# Substitutions in a nanobody designed against a polymerase beta nucleotidyltransferase domain

The target was a polymerase beta nucleotidyltransferase domain-containing protein from the Microgenomates group.

Target sequence: MSKYEKRLKQLVEILSEFKPEKIYTYGSWTKGSAKKDSDIDLALVVKTNSDTLELKREIAVKLFDEKYPYDLEPDIRVITKDVFNYRLSKGDPFVSNVAAGRLIYES

Starting nanobody, numbered sequentially: EVQLVESGGGVVQPGGSLRLSCVASRIIVGLYNMAWYRQTPGNQRDWLATILIEDLTIYADSVKGRFTVSRDNAKNTVYLQMNSLRPEDTALYYCRDLQDGYWGQGTLVTVSS

A model of the two together, with the target as the first chain:
């Protein structure tokens, strides 16, 4: 199991404890263009009315408490379902890239 | 149309083991992320595990270390090996195709003495 696979597994298992609606992975690792130290790109789609800034803070605390090693930097985006769906309907390039990625968790 | 058929459920004592199977038709399980869930009466389905197309496996904390997901592409089948079973593992177990969202019918697991 590669370092990327080990870290992706760790991140997703931790993130699933927050019971998001979906977790996507995307970016260079899913496109085969990643370098050895490329970030791991993850997006959490969470229920409408979630406080996404507070949730990002809680995730950072959880990663610290779980001793995530940060040898591959996680880039974790948190988006509410309504904002995600709206931006996708408008052809937003970022959300479109996320949706074209890999869905690895759905509640 | 796609069909997912779970089997292997039954009655087992605490500490016991079962292996569940999910046989797919009209999709190739090796090309999709596949997941296992369980459901108790009156509750939403709970995600348990995902197996990615590269065979990376990801688990819910409640089953980590006790359950193992795997697949056999020649048989178009995904497995859930359940060890060290507990009464709280009693549930209807489902497999799911995460690409298109298809569900199986479920297979019942009962853990009781």
């Amino acid at each position: 199991m590669s370092k990327y696979e080990k870290r992706l597994k760790q991140l997703v298992e931790i993130l699933s404890e927050f019971k998001p609606e979906k977790i996507y992975t995307y970016g260079s690792w899913t496109k085969g263009s990643a370098k050895k130290d490329s970030d791991i790109d993850l997006a959490l789609v969470v229920k409408t009315n979630s406080d996404t800034l507070e949730l990002k803070r809680e995730i950072a605390v959880k990663l610290f408490d779980e001793k995530y090693p940060y040898d591959l930097e996680p880039d974790i985006r948190v988006i509410t379902k309504d904002v995600f769906n709206y931006r996708l309907s408008k052809g937003d390039p970022f959300v479109s890239n996320v949706a074209a990625g890999r869905l690895i968790y759905e509640s | 149309e796609v069909q997912l058929v779970e089997s292997g459920g039954g009655v087992v004592q605490p500490g016991g083991s079962l292996r569940l199977s999910c046989v797919a038709s009209r999709i190739i399980v090796g090309l999709y992320n596949m997941a296992w869930y369980r459901q108790t009466p009156g509750n939403q389905r709970d995600w348990l595990a995902t197996i990615l197309i590269e065979d990376l496996t990801i688990y819910a904390d409640s089953v980590k270390g006790r359950f193992t997901v795997s697949r056999d592409n020649a048989k178009n089948t995904v497995y859930l090996q359940m060890n060290s079973l507990r009464p709280e593992d009693t549930a209807l177990y489902y497999c799911r195709d995460l690409q298109d969202g298809y569900w199986g019918q479920g297979t019942l697991v009962t853990v009781s003495s």

All structures and binding effects described here were computed, and none was measured.

## 1. I58N

In the starting design, which served as the first template, I58 of CDR2 packed against V12 and E13 on a target helix. The I58N variant was far less likely to bind, by the model. It had no reliable pose, probably because a polar amide was a poor partner for the valine.

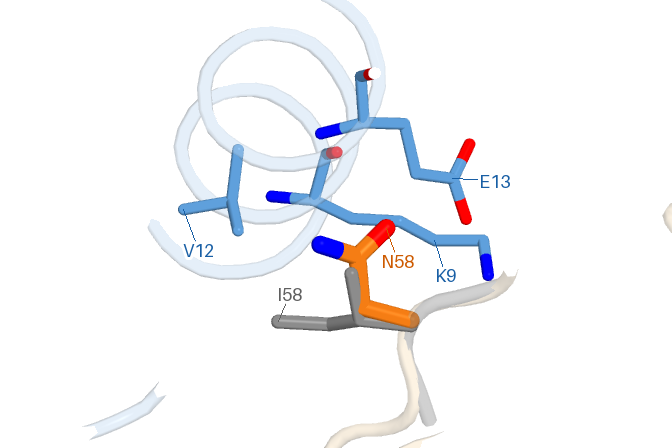
I58N (old side chain gray, new orange) overlaid on the template pose, with target K9, V12 and E13 in blue. Each close-up shows one of several predicted models, with close polar atoms joined by dashes; the text goes by what most predictions agree on, which may be fewer bonds.

## 2. R96E

R96 in CDR3 formed a salt bridge with target E106. With R96E, predicted binding was sharply reduced. The model could not place the variant with confidence, consistent with an attractive charge pair becoming a repulsive one.

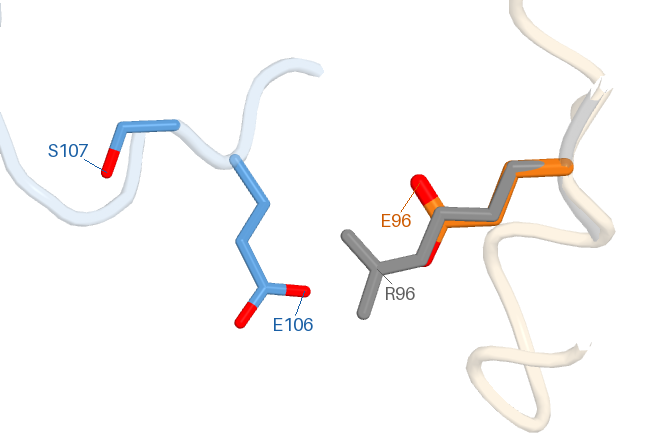
R96E overlaid on the template pose, near target E106 and S107.

## 3. I58F

I58F put an aromatic ring in place of the isoleucine lying against target V12 and E13. It was predicted to stabilize the complex greatly and became the template. F58 packed against target L8, K9, V12 and I104, while binder T50 gained packing on I104 and binder L56 lost K9. The larger ring appeared to bridge a hydrophobic patch between the target's helix and strand.

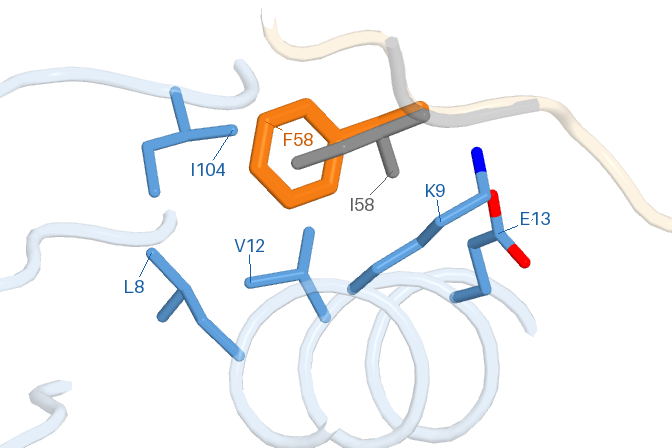
I58F with target L8, K9, V12, E13 and I104.

## 4. L56V

L56 in CDR2 rested on M1 and E5 at the target's N-terminus. L56V was markedly inferior by the score. Valine kept only the E5 contact, suggesting that it was too short to reach the methionine.

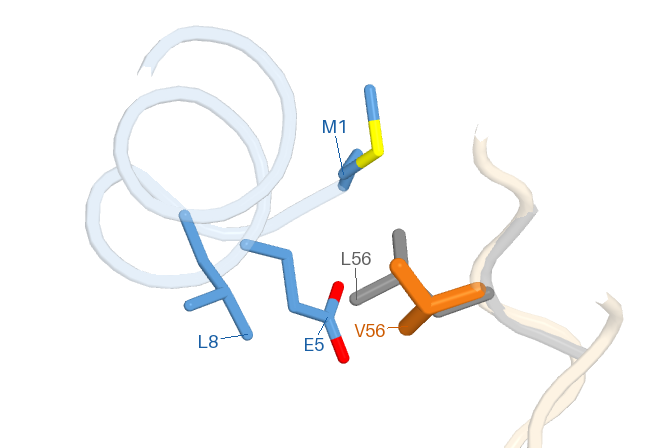
L56V with target M1, E5 and L8.

## 5. L52E/F58N

In CDR2, L52 grazed target R102 and I104, while F58 covered the patch around V12. Together, L52E/F58N were expected to hurt binding severely. No credible pose emerged. Asparagine at 58 had already been unfavorable alone, so the effect of E52 could not be judged.

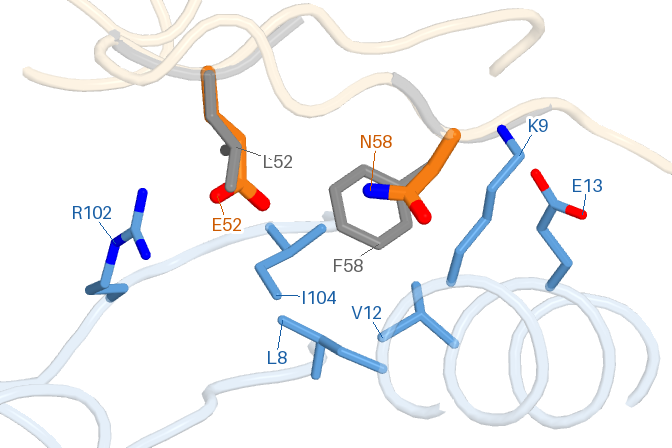
L52E/F58N overlaid on the template pose, near target L8, K9, V12, E13, R102 and I104.

## 6. Y59L

Y59 in CDR2 hydrogen-bonded to target E13 through its own backbone. Y59L left predicted binding essentially unchanged, and the template was kept. Leucine preserved the bond, which presumably needed no particular side chain. Binder E54 also came close to the like-charged target E5.

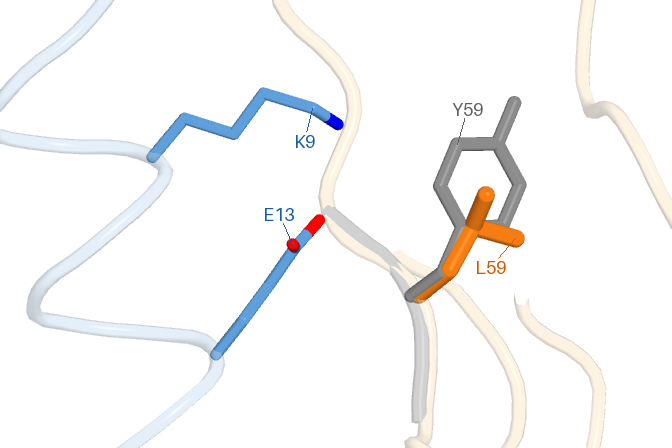
Y59L with target K9 and E13.

## 7. L56K/F58E

L56K/F58E introduced charges where L56 met target M1 and E5 and where F58 met target L8, K9, V12 and I104. The pair was predicted to destabilize the complex strongly. Its pose was uncertain. Although target E5 and K9 offered opposite charges, the loss of nonpolar packing probably mattered more; neither substitution was tested alone.

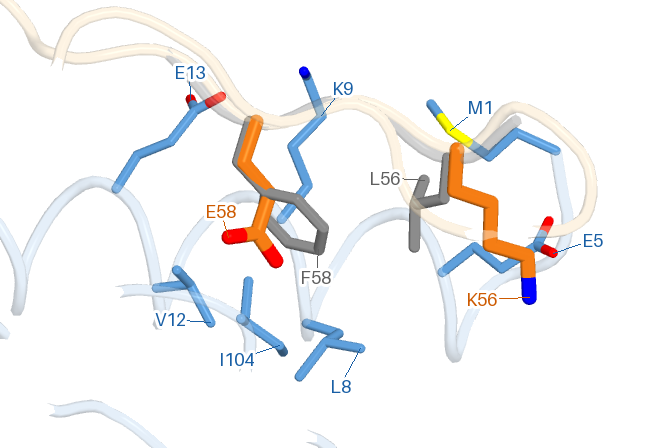
L56K/F58E overlaid on the template pose, near target M1, E5, L8, K9, V12, E13 and I104.

## 8. L52N

L52N altered the leucine that lightly touched target R102 and I104. By the model, this variant was much less likely to bind. It lacked a dependable pose, which such slight contacts did not explain. The leucine may have supported CDR2 or sheltered the neighboring hydrophobic patch.

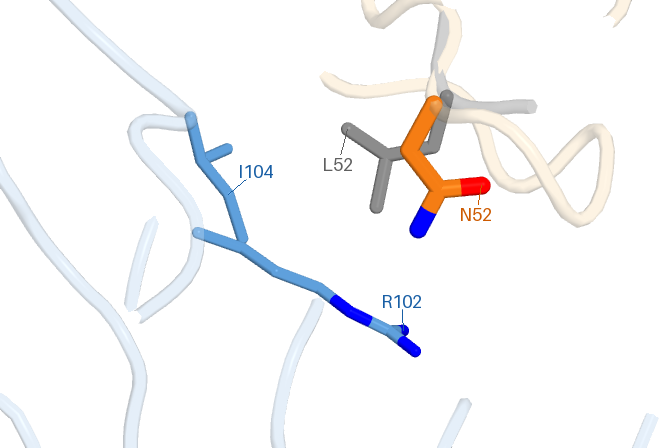
L52N with target R102 and I104.

## 9. N33T

N33 in CDR1 formed a hydrogen bond to the backbone of target L103. N33T improved predicted binding and was carried forward. Threonine merely brushed L103, so the hydrogen bond was apparently dispensable. Its compact, branched side chain may have fitted better beside the strand.

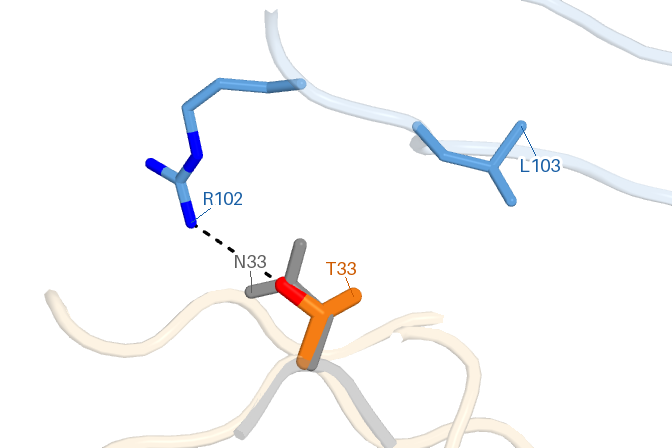
N33T with target R102 and L103.

## 10. Y32K/I53V

Y32 in CDR1 had no persistent target contact, and I53 in CDR2 only grazed target R102. Y32K/I53V proved superior by the score, and both substitutions entered the template. K32 likewise made no lasting contact and V53 still skimmed R102, leaving the gain unexplained and attributable only to the pair.

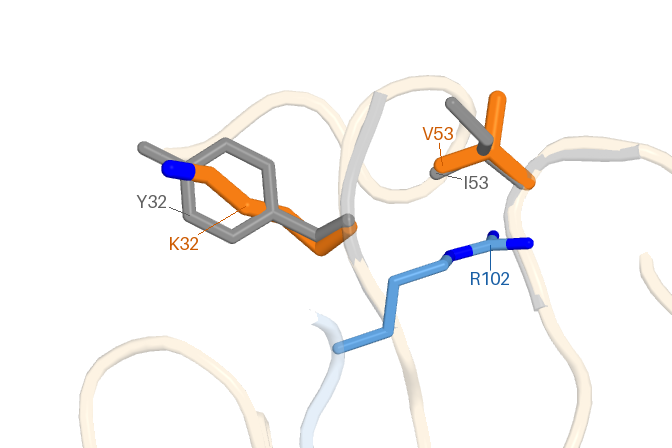
Y32K/I53V with target R102.

## 11. L98Y

L98 in CDR3 packed against L103 and I104 on the target strand. Predicted binding fell steeply with L98Y. No trustworthy pose was found, perhaps because the long, rigid ring could not fit where leucine had.

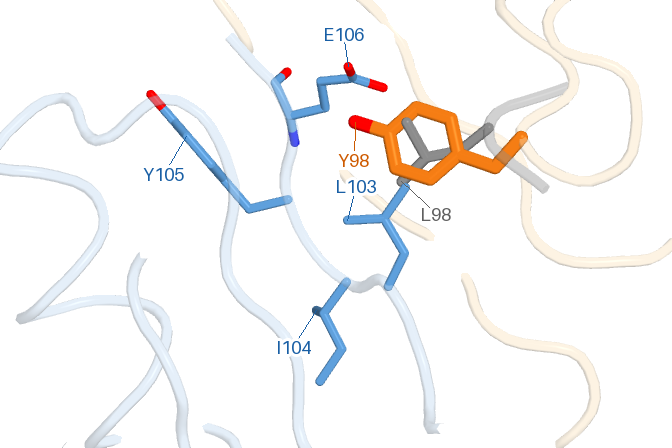
L98Y overlaid on the template pose, near target L103, I104, Y105 and E106.

## 12. T50F

T50 in CDR2 packed on target I104 and hydrogen-bonded to its backbone. T50F was expected to hurt binding badly. The variant could not be positioned reliably. Phenylalanine removed the hydroxyl and probably crowded a close approach to the strand.

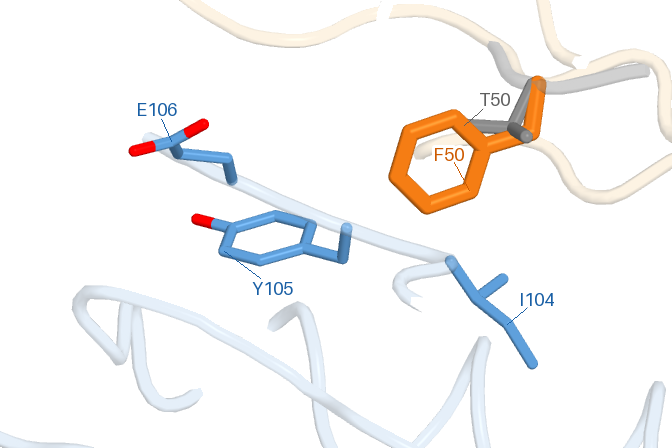
T50F overlaid on the template pose, near target I104, Y105 and E106.

## 13. R96N

R96N replaced the arginine paired with target E106 by a neutral residue. The model rated the variant far less likely to bind. As with R96E, the pose was unresolved, suggesting that avoiding repulsion was insufficient and that arginine's charge or reach was needed.

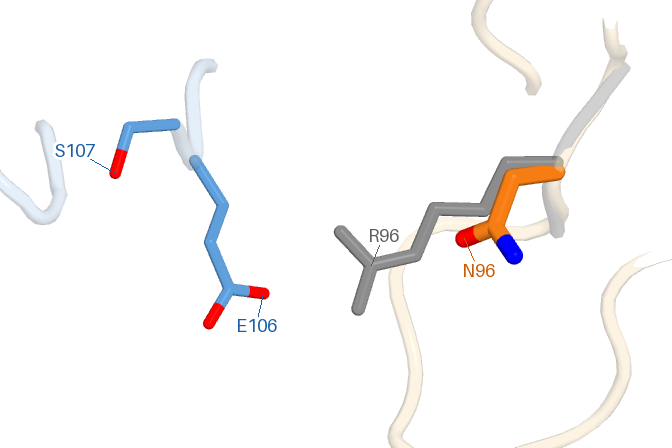
R96N overlaid on the template pose, near target E106 and S107.

## 14. L98N

L98N placed an amide where leucine contacted target L103 and I104. A large destabilization of the complex was predicted. N98 packed on L103 and hydrogen-bonded to its backbone, but lost I104. Elsewhere, binder Y37 switched its hydrogen bond from the backbone of target E106 to the side chain, and binder W47 exchanged target S16 for E106. The new polar bond apparently could not replace leucine's nonpolar fit.

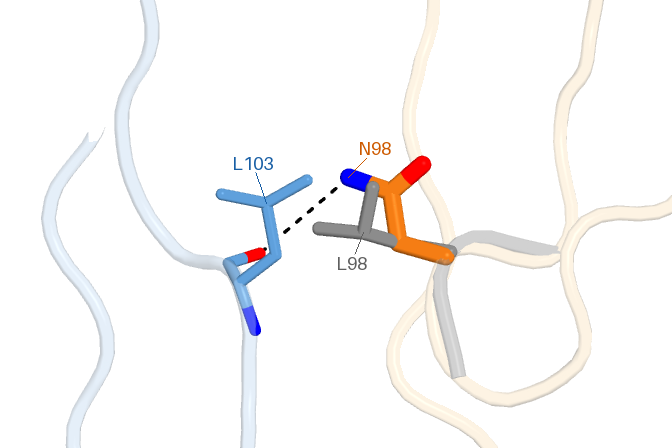
L98N with target L103, the template binder overlaid on the new pose.

## 15. Y59F

Y59F removed the hydroxyl from the tyrosine whose backbone bonded to target E13. The variant was about equal by the score and was not adopted. The bond persisted, as with leucine, again implying a small role for the side chain.

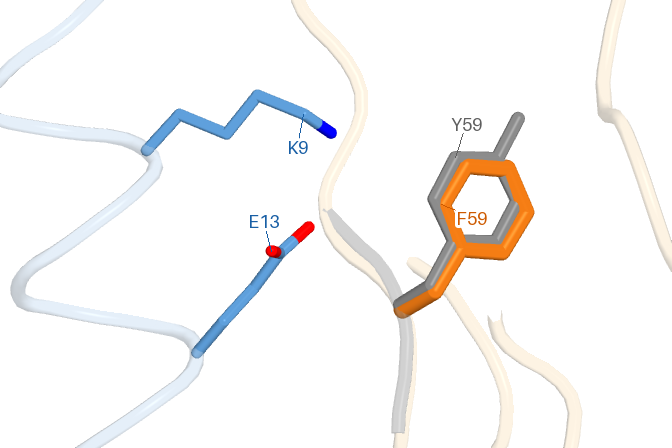
Y59F with target K9 and E13.

## 16. T33G

T33G deleted the side chain that brushed target L103. Predicted binding was reduced, so threonine stayed. G33 made no stable contact, and packing was lost between binder Y37 and target E106, binder L56 and target M1, and binder L98 and target L103. Threonine may therefore have helped to seat the wider interface.

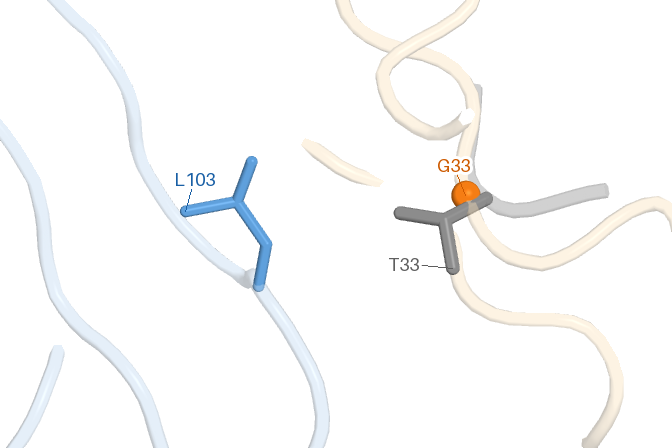
T33G with target L103.

## 17. Y59V/L98Y

Y59V/L98Y changed both the residue bonded to target E13 and the leucine against target L103 and I104. This combination was far inferior by the score. It gave no convincing pose. L98Y alone had done the same, so little could be inferred about valine at 59.

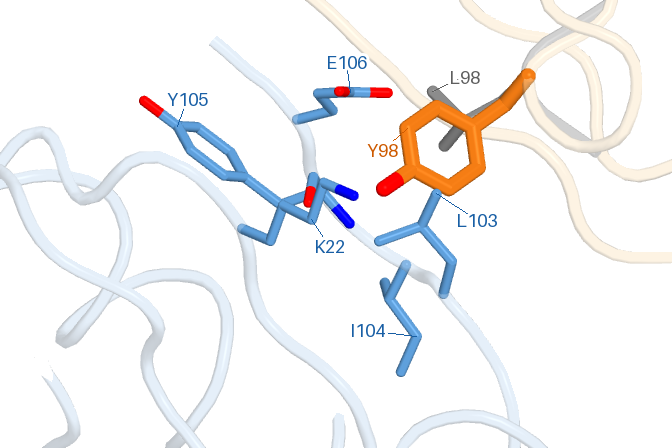
L98Y of this variant overlaid on the template pose, near target K22, L103, I104, Y105 and E106.

## 18. Y59D/L98A

Y59D/L98A altered the same links, from Y59 to target E13 and from L98 to target L103 and I104. The model expected the pair to hurt binding greatly. Neither new residue held a steady contact, binder Y37 and W47 shifted as with L98N, and binder T50 lost its hydrogen bond to target I104. Alanine was probably too small, and aspartate may have been repelled by E13, but their effects were not separated.

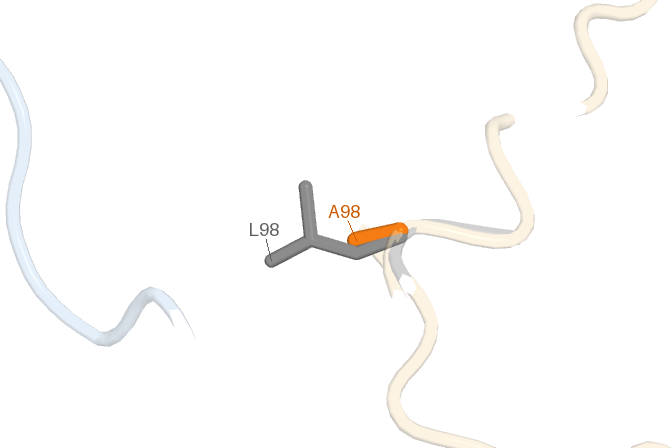
L98A of this variant, with the template binder overlaid on the new pose and no target residue close enough to draw.

## 19. E54I

E54 in CDR2 formed a salt bridge with target R102 while lying near the like-charged target E5. With E54I, predicted binding was heavily reduced. Isoleucine only grazed E5, and binder D61 lost its backbone hydrogen bond to target E17. The salt bridge seemed to be worth more than any relief from repulsion.

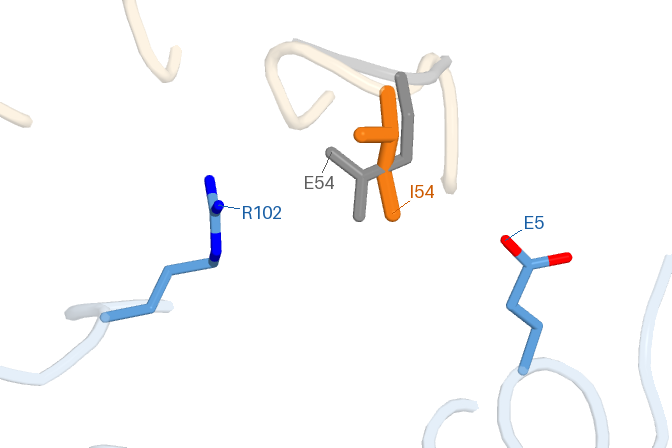
E54I with target E5 and R102.

## The final design and the target's preferences

The best design was variant 10, carrying Y32K/N33T/I53V/I58F. It was far superior to the starting nanobody by the score, and its interface was predicted with confidence.

Final sequence: EVQLVESGGGVVQPGGSLRLSCVASRIIVGLKTMAWYRQTPGNQRDWLATILVEDLTFYADSVKGRFTVSRDNAKNTVYLQMNSLRPEDTALYYCRDLQDGYWGQGTLVTVSS

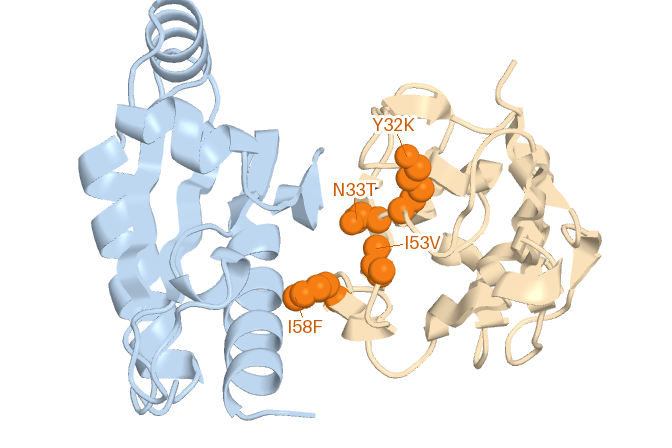
The final complex, with the target pale blue, the binder pale orange and the substituted side chains as orange spheres.

The predictions favored a hydrophobic center flanked by salt bridges. At the center, they preferred phenylalanine at binder position 58, spanning the target's helix and strand, with leucines at 56 against target M1, at 98 against target L103 and I104, and at 52 nearby. On the flanks, they favored binder E54 opposite target R102 and binder R96 opposite target E106. Threonine suited binder positions 50 and 33 beside the strand, whereas position 59, which bonded through its backbone, accepted tyrosine, phenylalanine or leucine. Binder Y37, W47, T57, D61 and K64 also contacted the target but were never varied.

In the model, the changes to avoid were polar residues in the hydrophobic center, loss of either flanking salt bridge, shortened side chains at 33 or 56, and aromatic bulk at 50 or 98.